The target is a DUF4154 domain-containing protein from the Telluria group.

Target sequence: MAYLPPRYLFYCWRLLLALVCVPAFAYAESPTPVERQIKAAYLYKFAGFVEWPEGSFVRPDSPVVIGVMAADALAEQLERTVAGHTANGRPLVVRKLKKGEAPGSVHILFLGALDKTALADVMNASRNQPLLTVSDTEEAYAHGSIINFVVADDRLRFEVALKPAATARIRISARMLSAAYRVHPGAS

Starting minibinder sequence: NLFERLFSDFERKFDRILDDFFGDPDDDEDDDDDDERDRREFNRELDELFDEFFREYRRLARQ

In silico complex, binder last:
Amino acid sequence: MAYLPPRYLFYCWRLLLALVCVPAFAYAESPTPVERQIKAAYLYKFAGFVEWPEGSFVRPDSPVVIGVMAADALAEQLERTVAGHTANGRPLVVRKLKKGEAPGSVHILFLGALDKTALADVMNASRNQPLLTVSDTEEAYAHGSIINFVVADDRLRFEVALKPAATARIRISARMLSAAYRVHPGAS
Amino acid sequence: NLFERLFSDFERKFDRILDDFFGDPDDDEDDDDDDERDRREFNRELDELFDEFFREYRRLARQ
């Protein structure tokens, strides 16, 4: 037969429906609003379930700072998601970063789609401090981000790279690891 | 509108599933069997939520 069996056609149609129907609806609203809601919810939880080295916070009420690069719509959603909430007694602050700028004083850095030069620059600058780096592209994950969002089995999920986390001196809780789609013991 | 309610309902339910999984520290001290059950329930609830969401989305898109 020149085409897929009916079961594979149903699976392919289901994937296509998820991609096509969401964009058609999104012209009336923002594209992929469900994906942004999921990413923002996870970023909020990550802030409460990882540990930074001693000295990463000046005071017990110093905020967890979440930098967002190349994902302004996500940053806006994340501001709404964290408003009025705390992570282990700390307020959360979202900062929009320009593409390729040094991350500054942040604890979590989300990386959207960046060209190779900007990505390399940001990842190099990130080595100077303990950052929880979070990406939604394979390129950023391959450059050593600790967390990567992926679509698997029609759901947005996340992967964890333990060696990059250890290199950054970021400790990830067992509860957070058990929620991961995949945990890589070595490099991503 | 009805799509806005659909997305808002999804967000509320997703957040509840995450709060239930992450916000239950007394269960975190149990052995691997409880962690595996919690992980399976977490994934089951998310699968059901996504299936419901796409079913409702298609229903509204046909109206």

All structures and binding effects described here were computed, not measured.

Following D35E/F50L, predicted binding to the target was greatly reduced relative to the starting design, the initial reference. In the binder's second helix, F50 had packed against target I38 and R155, while D35 only grazed target R175. The mutant could not be placed reliably, so lost packing from the smaller leucine was only a possible cause.

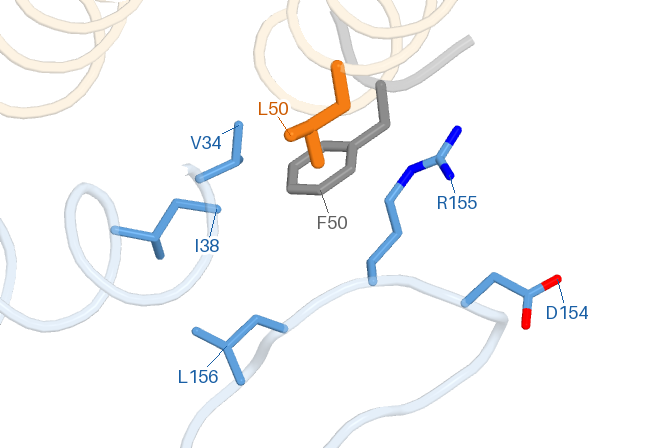
F50L near target V34, I38 and R155, with the old side chain gray, the new one orange and target residues blue. In every panel, a dashed line is a polar contact in that particular model; the discussion ignores those that don't recur across predictions.

The F22I/D51F mutant was a far weaker predicted hit than the reference. F22, in the binder's first helix, had lain against target K45, F49, R175, M176 and A179, whereas D51 had no lasting contact. No dependable complex emerged, perhaps because a short, branched isoleucine could not span that broad patch.

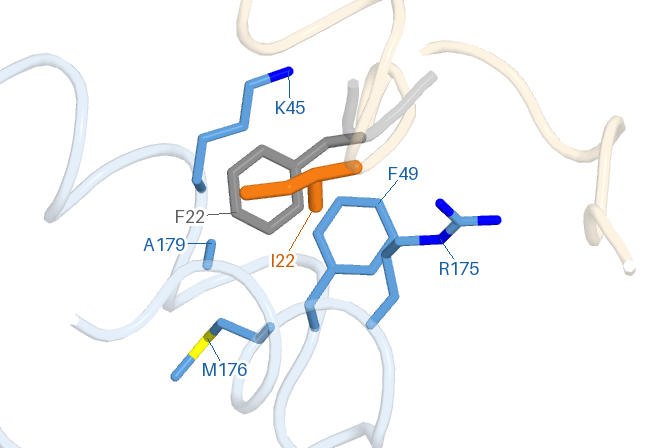
F22I with target K45, F49, R175, M176 and A179.

Swapping in F21H/L46K made for a much weaker binder in the prediction. Binder F21 had rested on target R175, S178 and A179, and L46 on target R155. The mutant's position was uncertain, but both substitutions made nonpolar contacts polar, and lysine may have been repelled by the arginine.

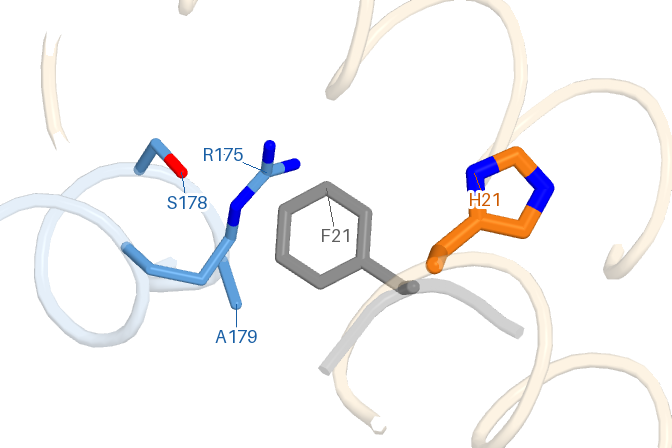
F21H laid onto the earlier design's pose, with target R175, S178 and A179.

After D15H/D38L, modelled binding was enhanced, and this mutant became the reference. In the first helix, H15 packed on target A41, which the aspartate had scarcely reached. In the second, L38 gave up a salt bridge to target R175 and kept only a light contact. Binder F7 also gained a backbone hydrogen bond to target Q37. Covering the small, nonpolar alanine may have helped, though neither substitution was tested alone.

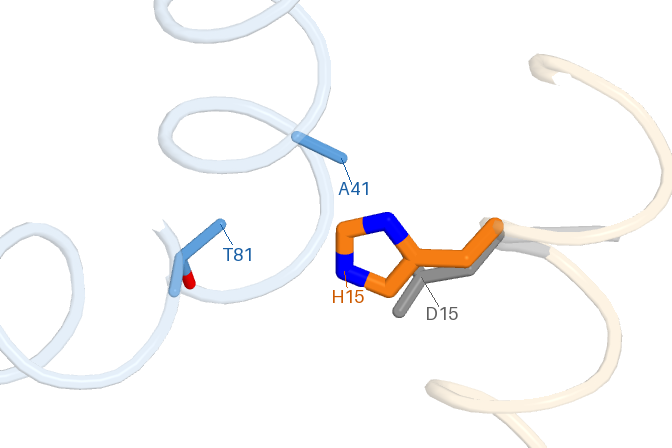
D15H with target A41 and T81.

F14M/D19N/L46K gave a far weaker computed hit than the new reference. Binder F14 had packed against target I38, A41 and Y42, D19 had paired with target K45, and L46 had leaned on target R155. The mutant removed a ring and a negative charge and again put lysine beside the arginine. With no trustworthy pose, these effects could not be separated.

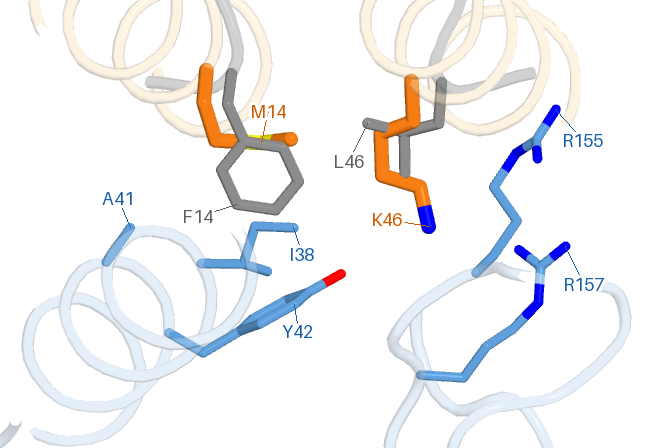
F14M/L46K with target I38, A41, Y42, R155 and R157.

Introducing F10W/L46V left the binder much weaker by prediction. Binder F10 had sat on target V34 and I38, where tryptophan may have been too bulky. Valine may have been too short to replace L46 against target R155. Both ideas remained tentative because the binding arrangement was unresolved.

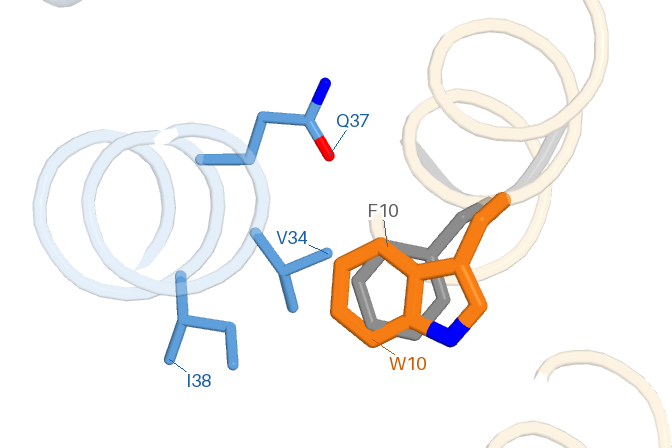
F10W with target V34, Q37 and I38.

With F50E/Y57F, predicted binding was reduced. Binder E50 formed a salt bridge to target R155 but no longer reached target I38. F57 packed on target W13, whereas the tyrosine had brushed target P31. Binder R39 gained a hydrogen bond to the backbone of target A180, but binder N43 and L46 both lost R155. The new charge pair apparently did not repay the contacts lost around it.

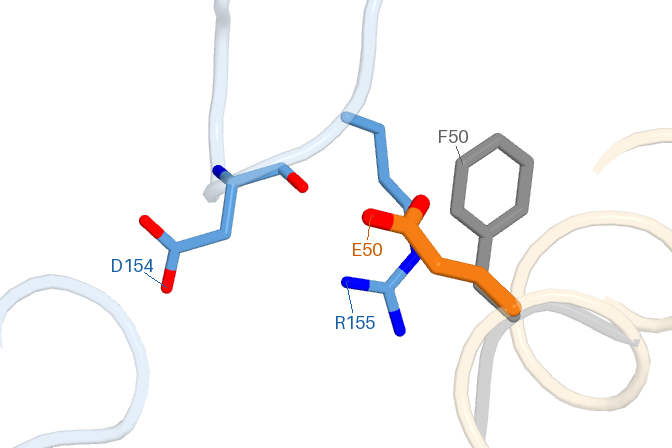
F50E with target D154 and R155, the old binder laid onto the new pose.

The binder carrying F7L/E11L/N43D was a far weaker modelled hit. In the first helix, L7 lost the phenylalanine's packing on target P33 and V34 and its backbone hydrogen bond to target Q37. L11 still lay on Q37 but could not hydrogen-bond to target Q77. Binder F22 also lost target A179. D43 turned a hydrogen bond with target R155 into a salt bridge, which seemingly could not offset the looser first helix.

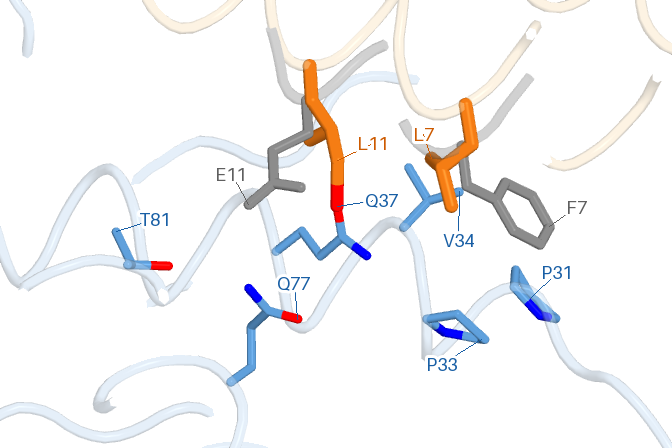
F7L/E11L with target P33, V34, Q37 and Q77.

Swapping in F14W/D26Y/F53I was predicted to weaken the binder severely. W14 kept the same target partners, I38, A41 and Y42, and Y26 in the binder's loop found target N88. However, I53 barely reached target V34, where the phenylalanine had covered both V34 and P31. Binder N43 and L46 lost target R155, although D47 now packed on it. The smaller residue at 53 or the larger ring at 14 may have unsettled the second helix.

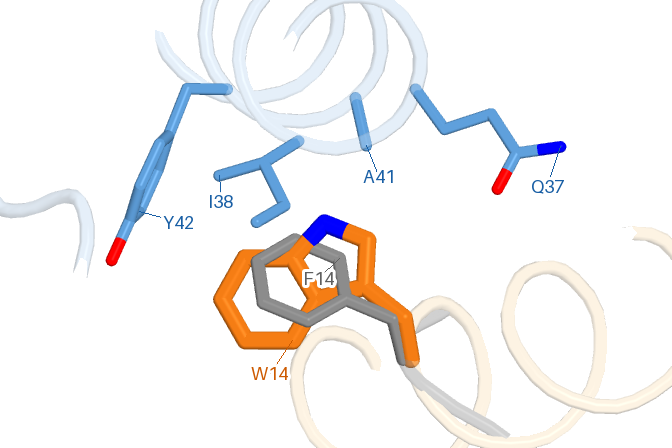
F14W with target Q37, I38, A41 and Y42.

Following E11Q/D19M/F22Y, computed binding fell sharply, and no reliable pose was found. Binder E11 had hydrogen-bonded to target Q77, which glutamine could in principle still do. Methionine could not keep the salt bridge from D19 to target K45, and Y22 added a hydroxyl that may not have suited the patch around target F49 and M176.

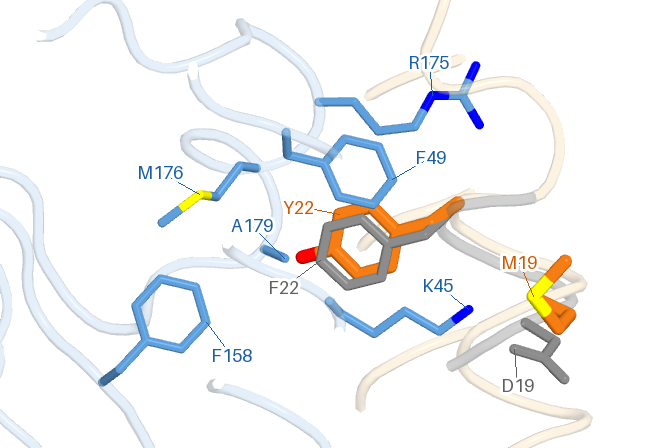
F22Y/D19M with target K45, F49, R175, M176 and A179.

R39S/D47E/F54R was a comparable predicted hit and did not replace the reference. In the second helix, S39 kept a hydrogen bond to the backbone of target S178 but lost the packing there, and E47 lost the salt bridge to target R155. R54 packed on target D154 and hydrogen-bonded to its backbone, where phenylalanine had made only glancing contact. Binder N43 gained a hydrogen bond to target R157. Gains and losses may have cancelled.

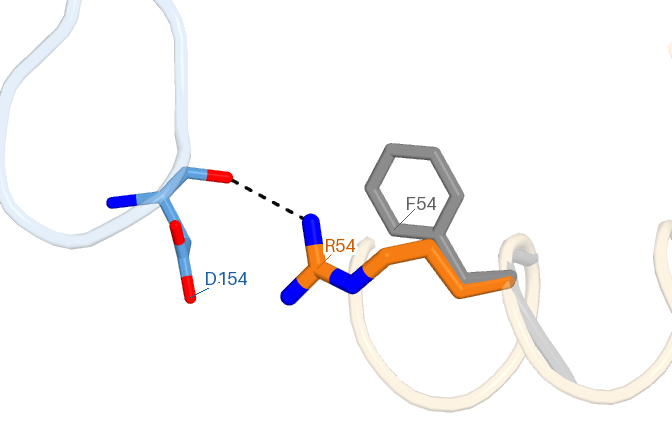
F54R with target D154, the old binder laid onto the new pose.

Introducing G23D/F50M/F54R produced a stronger predicted binder, which became the reference. Binder G23 had made no steady contact, but D23 joined D19 in pairing with target K45. R54 again engaged target D154, this time with binder R39 and D47 retained. M50 stayed on target R155 while losing I38, and binder F22 lost its packing on target R175. The added polar contacts plausibly outweighed these losses, though no single substitution could be credited.

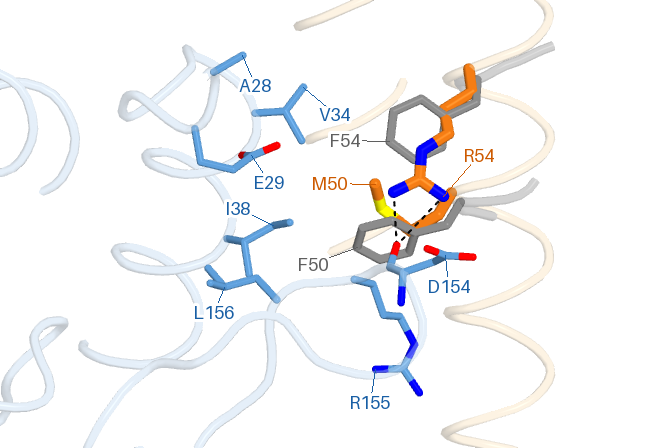
F50M/F54R with target V34, I38, D154 and R155.

After F7H/F14Y, modelled binding was essentially unaltered, and the reference was kept. Binder H7 lost target V34 but packed on P33 and Q37 and retained the backbone hydrogen bond. Y14 stayed on target I38 and Y42, losing A41 but hydrogen-bonding to Y42. Binder L38 and R54 lost their packing on target R175 and D154, respectively. Rings of similar size seemed able to fill both sites.

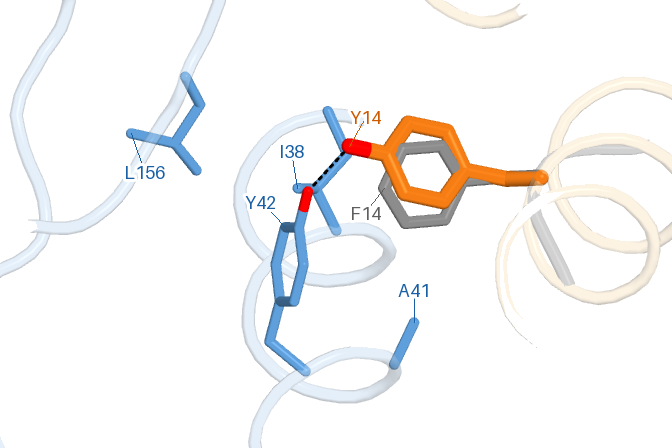
F14Y with target I38, A41 and Y42.

The D19E/F21M/D23N mutant was a much weaker computed hit. Binder E19 preserved its salt bridge to target K45, but neutral N23 could not. M21 kept target S178, A179 and a backbone hydrogen bond to R175, yet no longer packed on that arginine. Binder N43 and L46 lost target R155 as D47 packed against it. Losing the ring, the second acid or both may have loosened the interface.

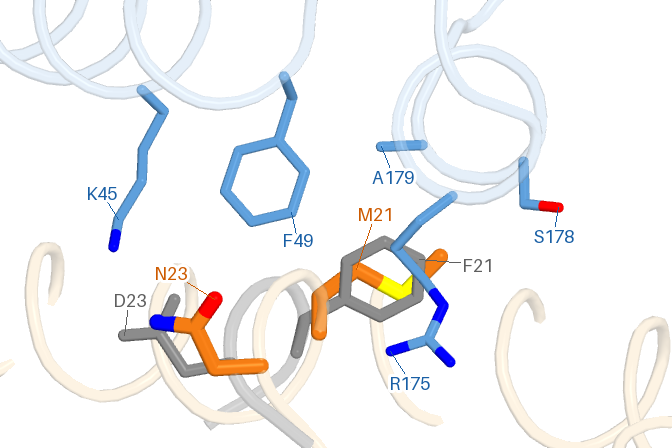
F21M/D23N with target K45, F49, R175, S178 and A179.

Swapping in D24A/N43I/E45R left an equally good binder by prediction, so the reference stood. In the binder's loop, A24 kept the hydrogen bond to target R175, a backbone contact needing no aspartate. I43 lost the hydrogen bond to target R155, and binder position 45 stayed clear of the interface. Binder L46 also lost R155 and R54 came close to its like charge. New bonds from binder D51 to R155 and from F22 to R175 may have compensated.

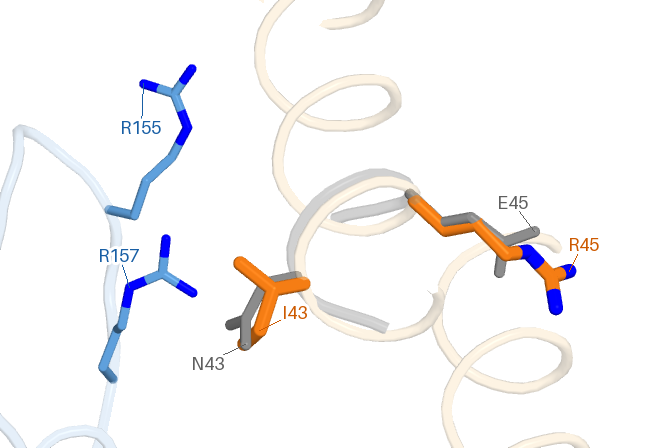
N43I/E45R with target R155 and R157.

Following L18N/D19E/F22I, predicted binding was greatly reduced. Binder L18 had packed against target A41, Y42 and K45, and F22 against K45, F49, M176 and A179. The mutant had no convincing placement. Since E19 had earlier kept the salt bridge to target K45, the loss of these two hydrophobic side chains was the likelier cause.

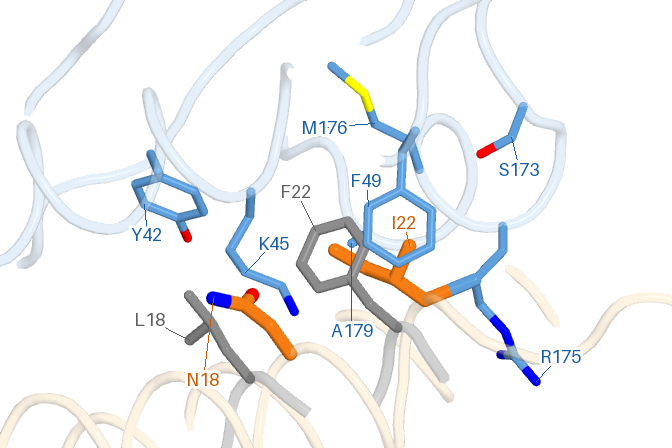
F22I/L18N with target Y42, K45, F49, M176 and A179.

F7Y/E11D gave a modelled hit on a par with the reference and was not carried forward. Binder Y7 reproduced the phenylalanine's contacts with target P33, V34 and Q37. The shorter D11 still packed on Q37 but lost target Q77, and binder L38 slipped off target R175. The Q77 hydrogen bond thus appeared dispensable here.

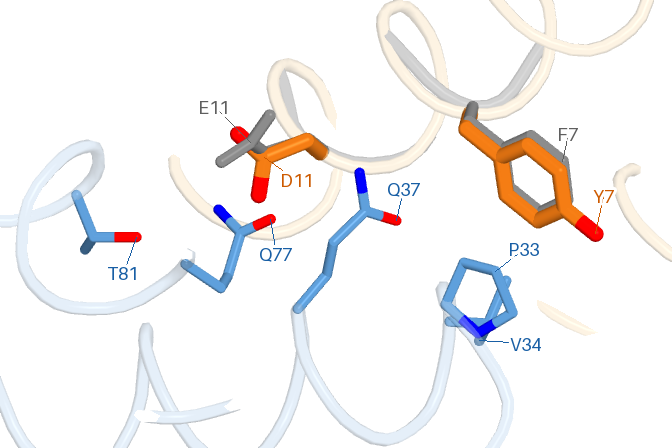
F7Y/E11D with target P33, V34, Q37 and Q77.

Introducing D23P/L38M/D47Y made the binder weaker in the prediction. P23 lost the salt bridge to target K45, and neighboring D24 lost its backbone hydrogen bond to target R175. M38 packed on R175 as leucine had, and binder F22 regained that contact. Y47 traded salt bridges to target R155 and R157 for packing and a backbone hydrogen bond with R155, while binder N43 and L46 shifted from R155 to R157. Removing two acids from a basic surface was a plausible cause, as was proline distorting the helix end.

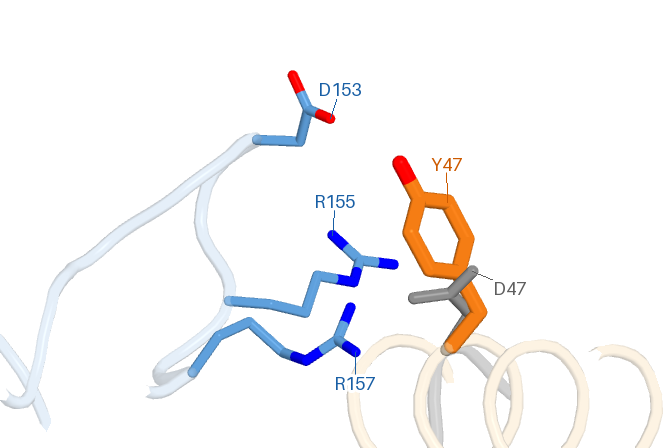
D47Y with target D153, R155 and R157.

The best design overall carried D15H/G23D/D38L/F50M/F54R. It was predicted to bind far better than the starting design, with a confidently modelled interface.

Final sequence: NLFERLFSDFERKFHRILDDFFDDPDDDEDDDDDDERLRREFNRELDELMDEFRREYRRLARQ

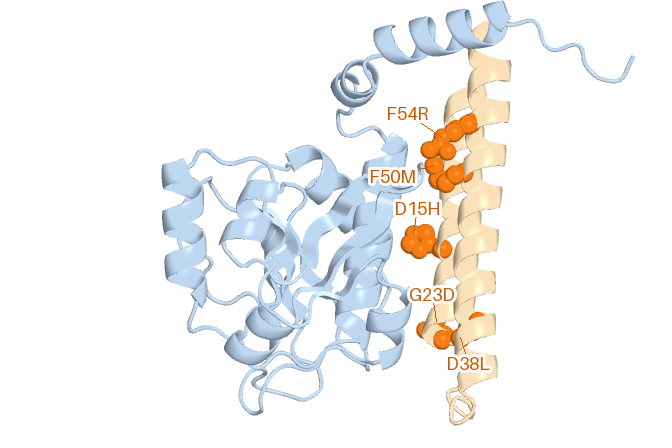
The final complex, with the target pale blue, the binder pale orange and side chains that differ from the start as orange spheres.

The predictions favored a hydrophobic face along the binder's first helix: F10, F14 and L18 against target V34, I38, A41 and Y42, and F21 and F22 against the region of target F49 and R175 to A179. Position 7 accepted phenylalanine, tyrosine or histidine, and position 14 phenylalanine or tyrosine. In the second helix, F42 covered target A179, F53 covered V34, and L46 and M50 lay on R155. Around this core, the predictions favored acids at binder 19 and 23 for target K45, aspartate at 47 for R155 and R157, histidine at 15 over A41, and arginine at 54 beside D154.

Every mutant combined substitutions, so individual preferences remained inferences. The predictions argued against replacing binder F21, F22 or L46, putting tryptophan at 10 or 14, making 18 polar, shrinking 53, or removing the acids facing target K45. An extra salt bridge to target R155 did not rescue mutants that also gave up packing.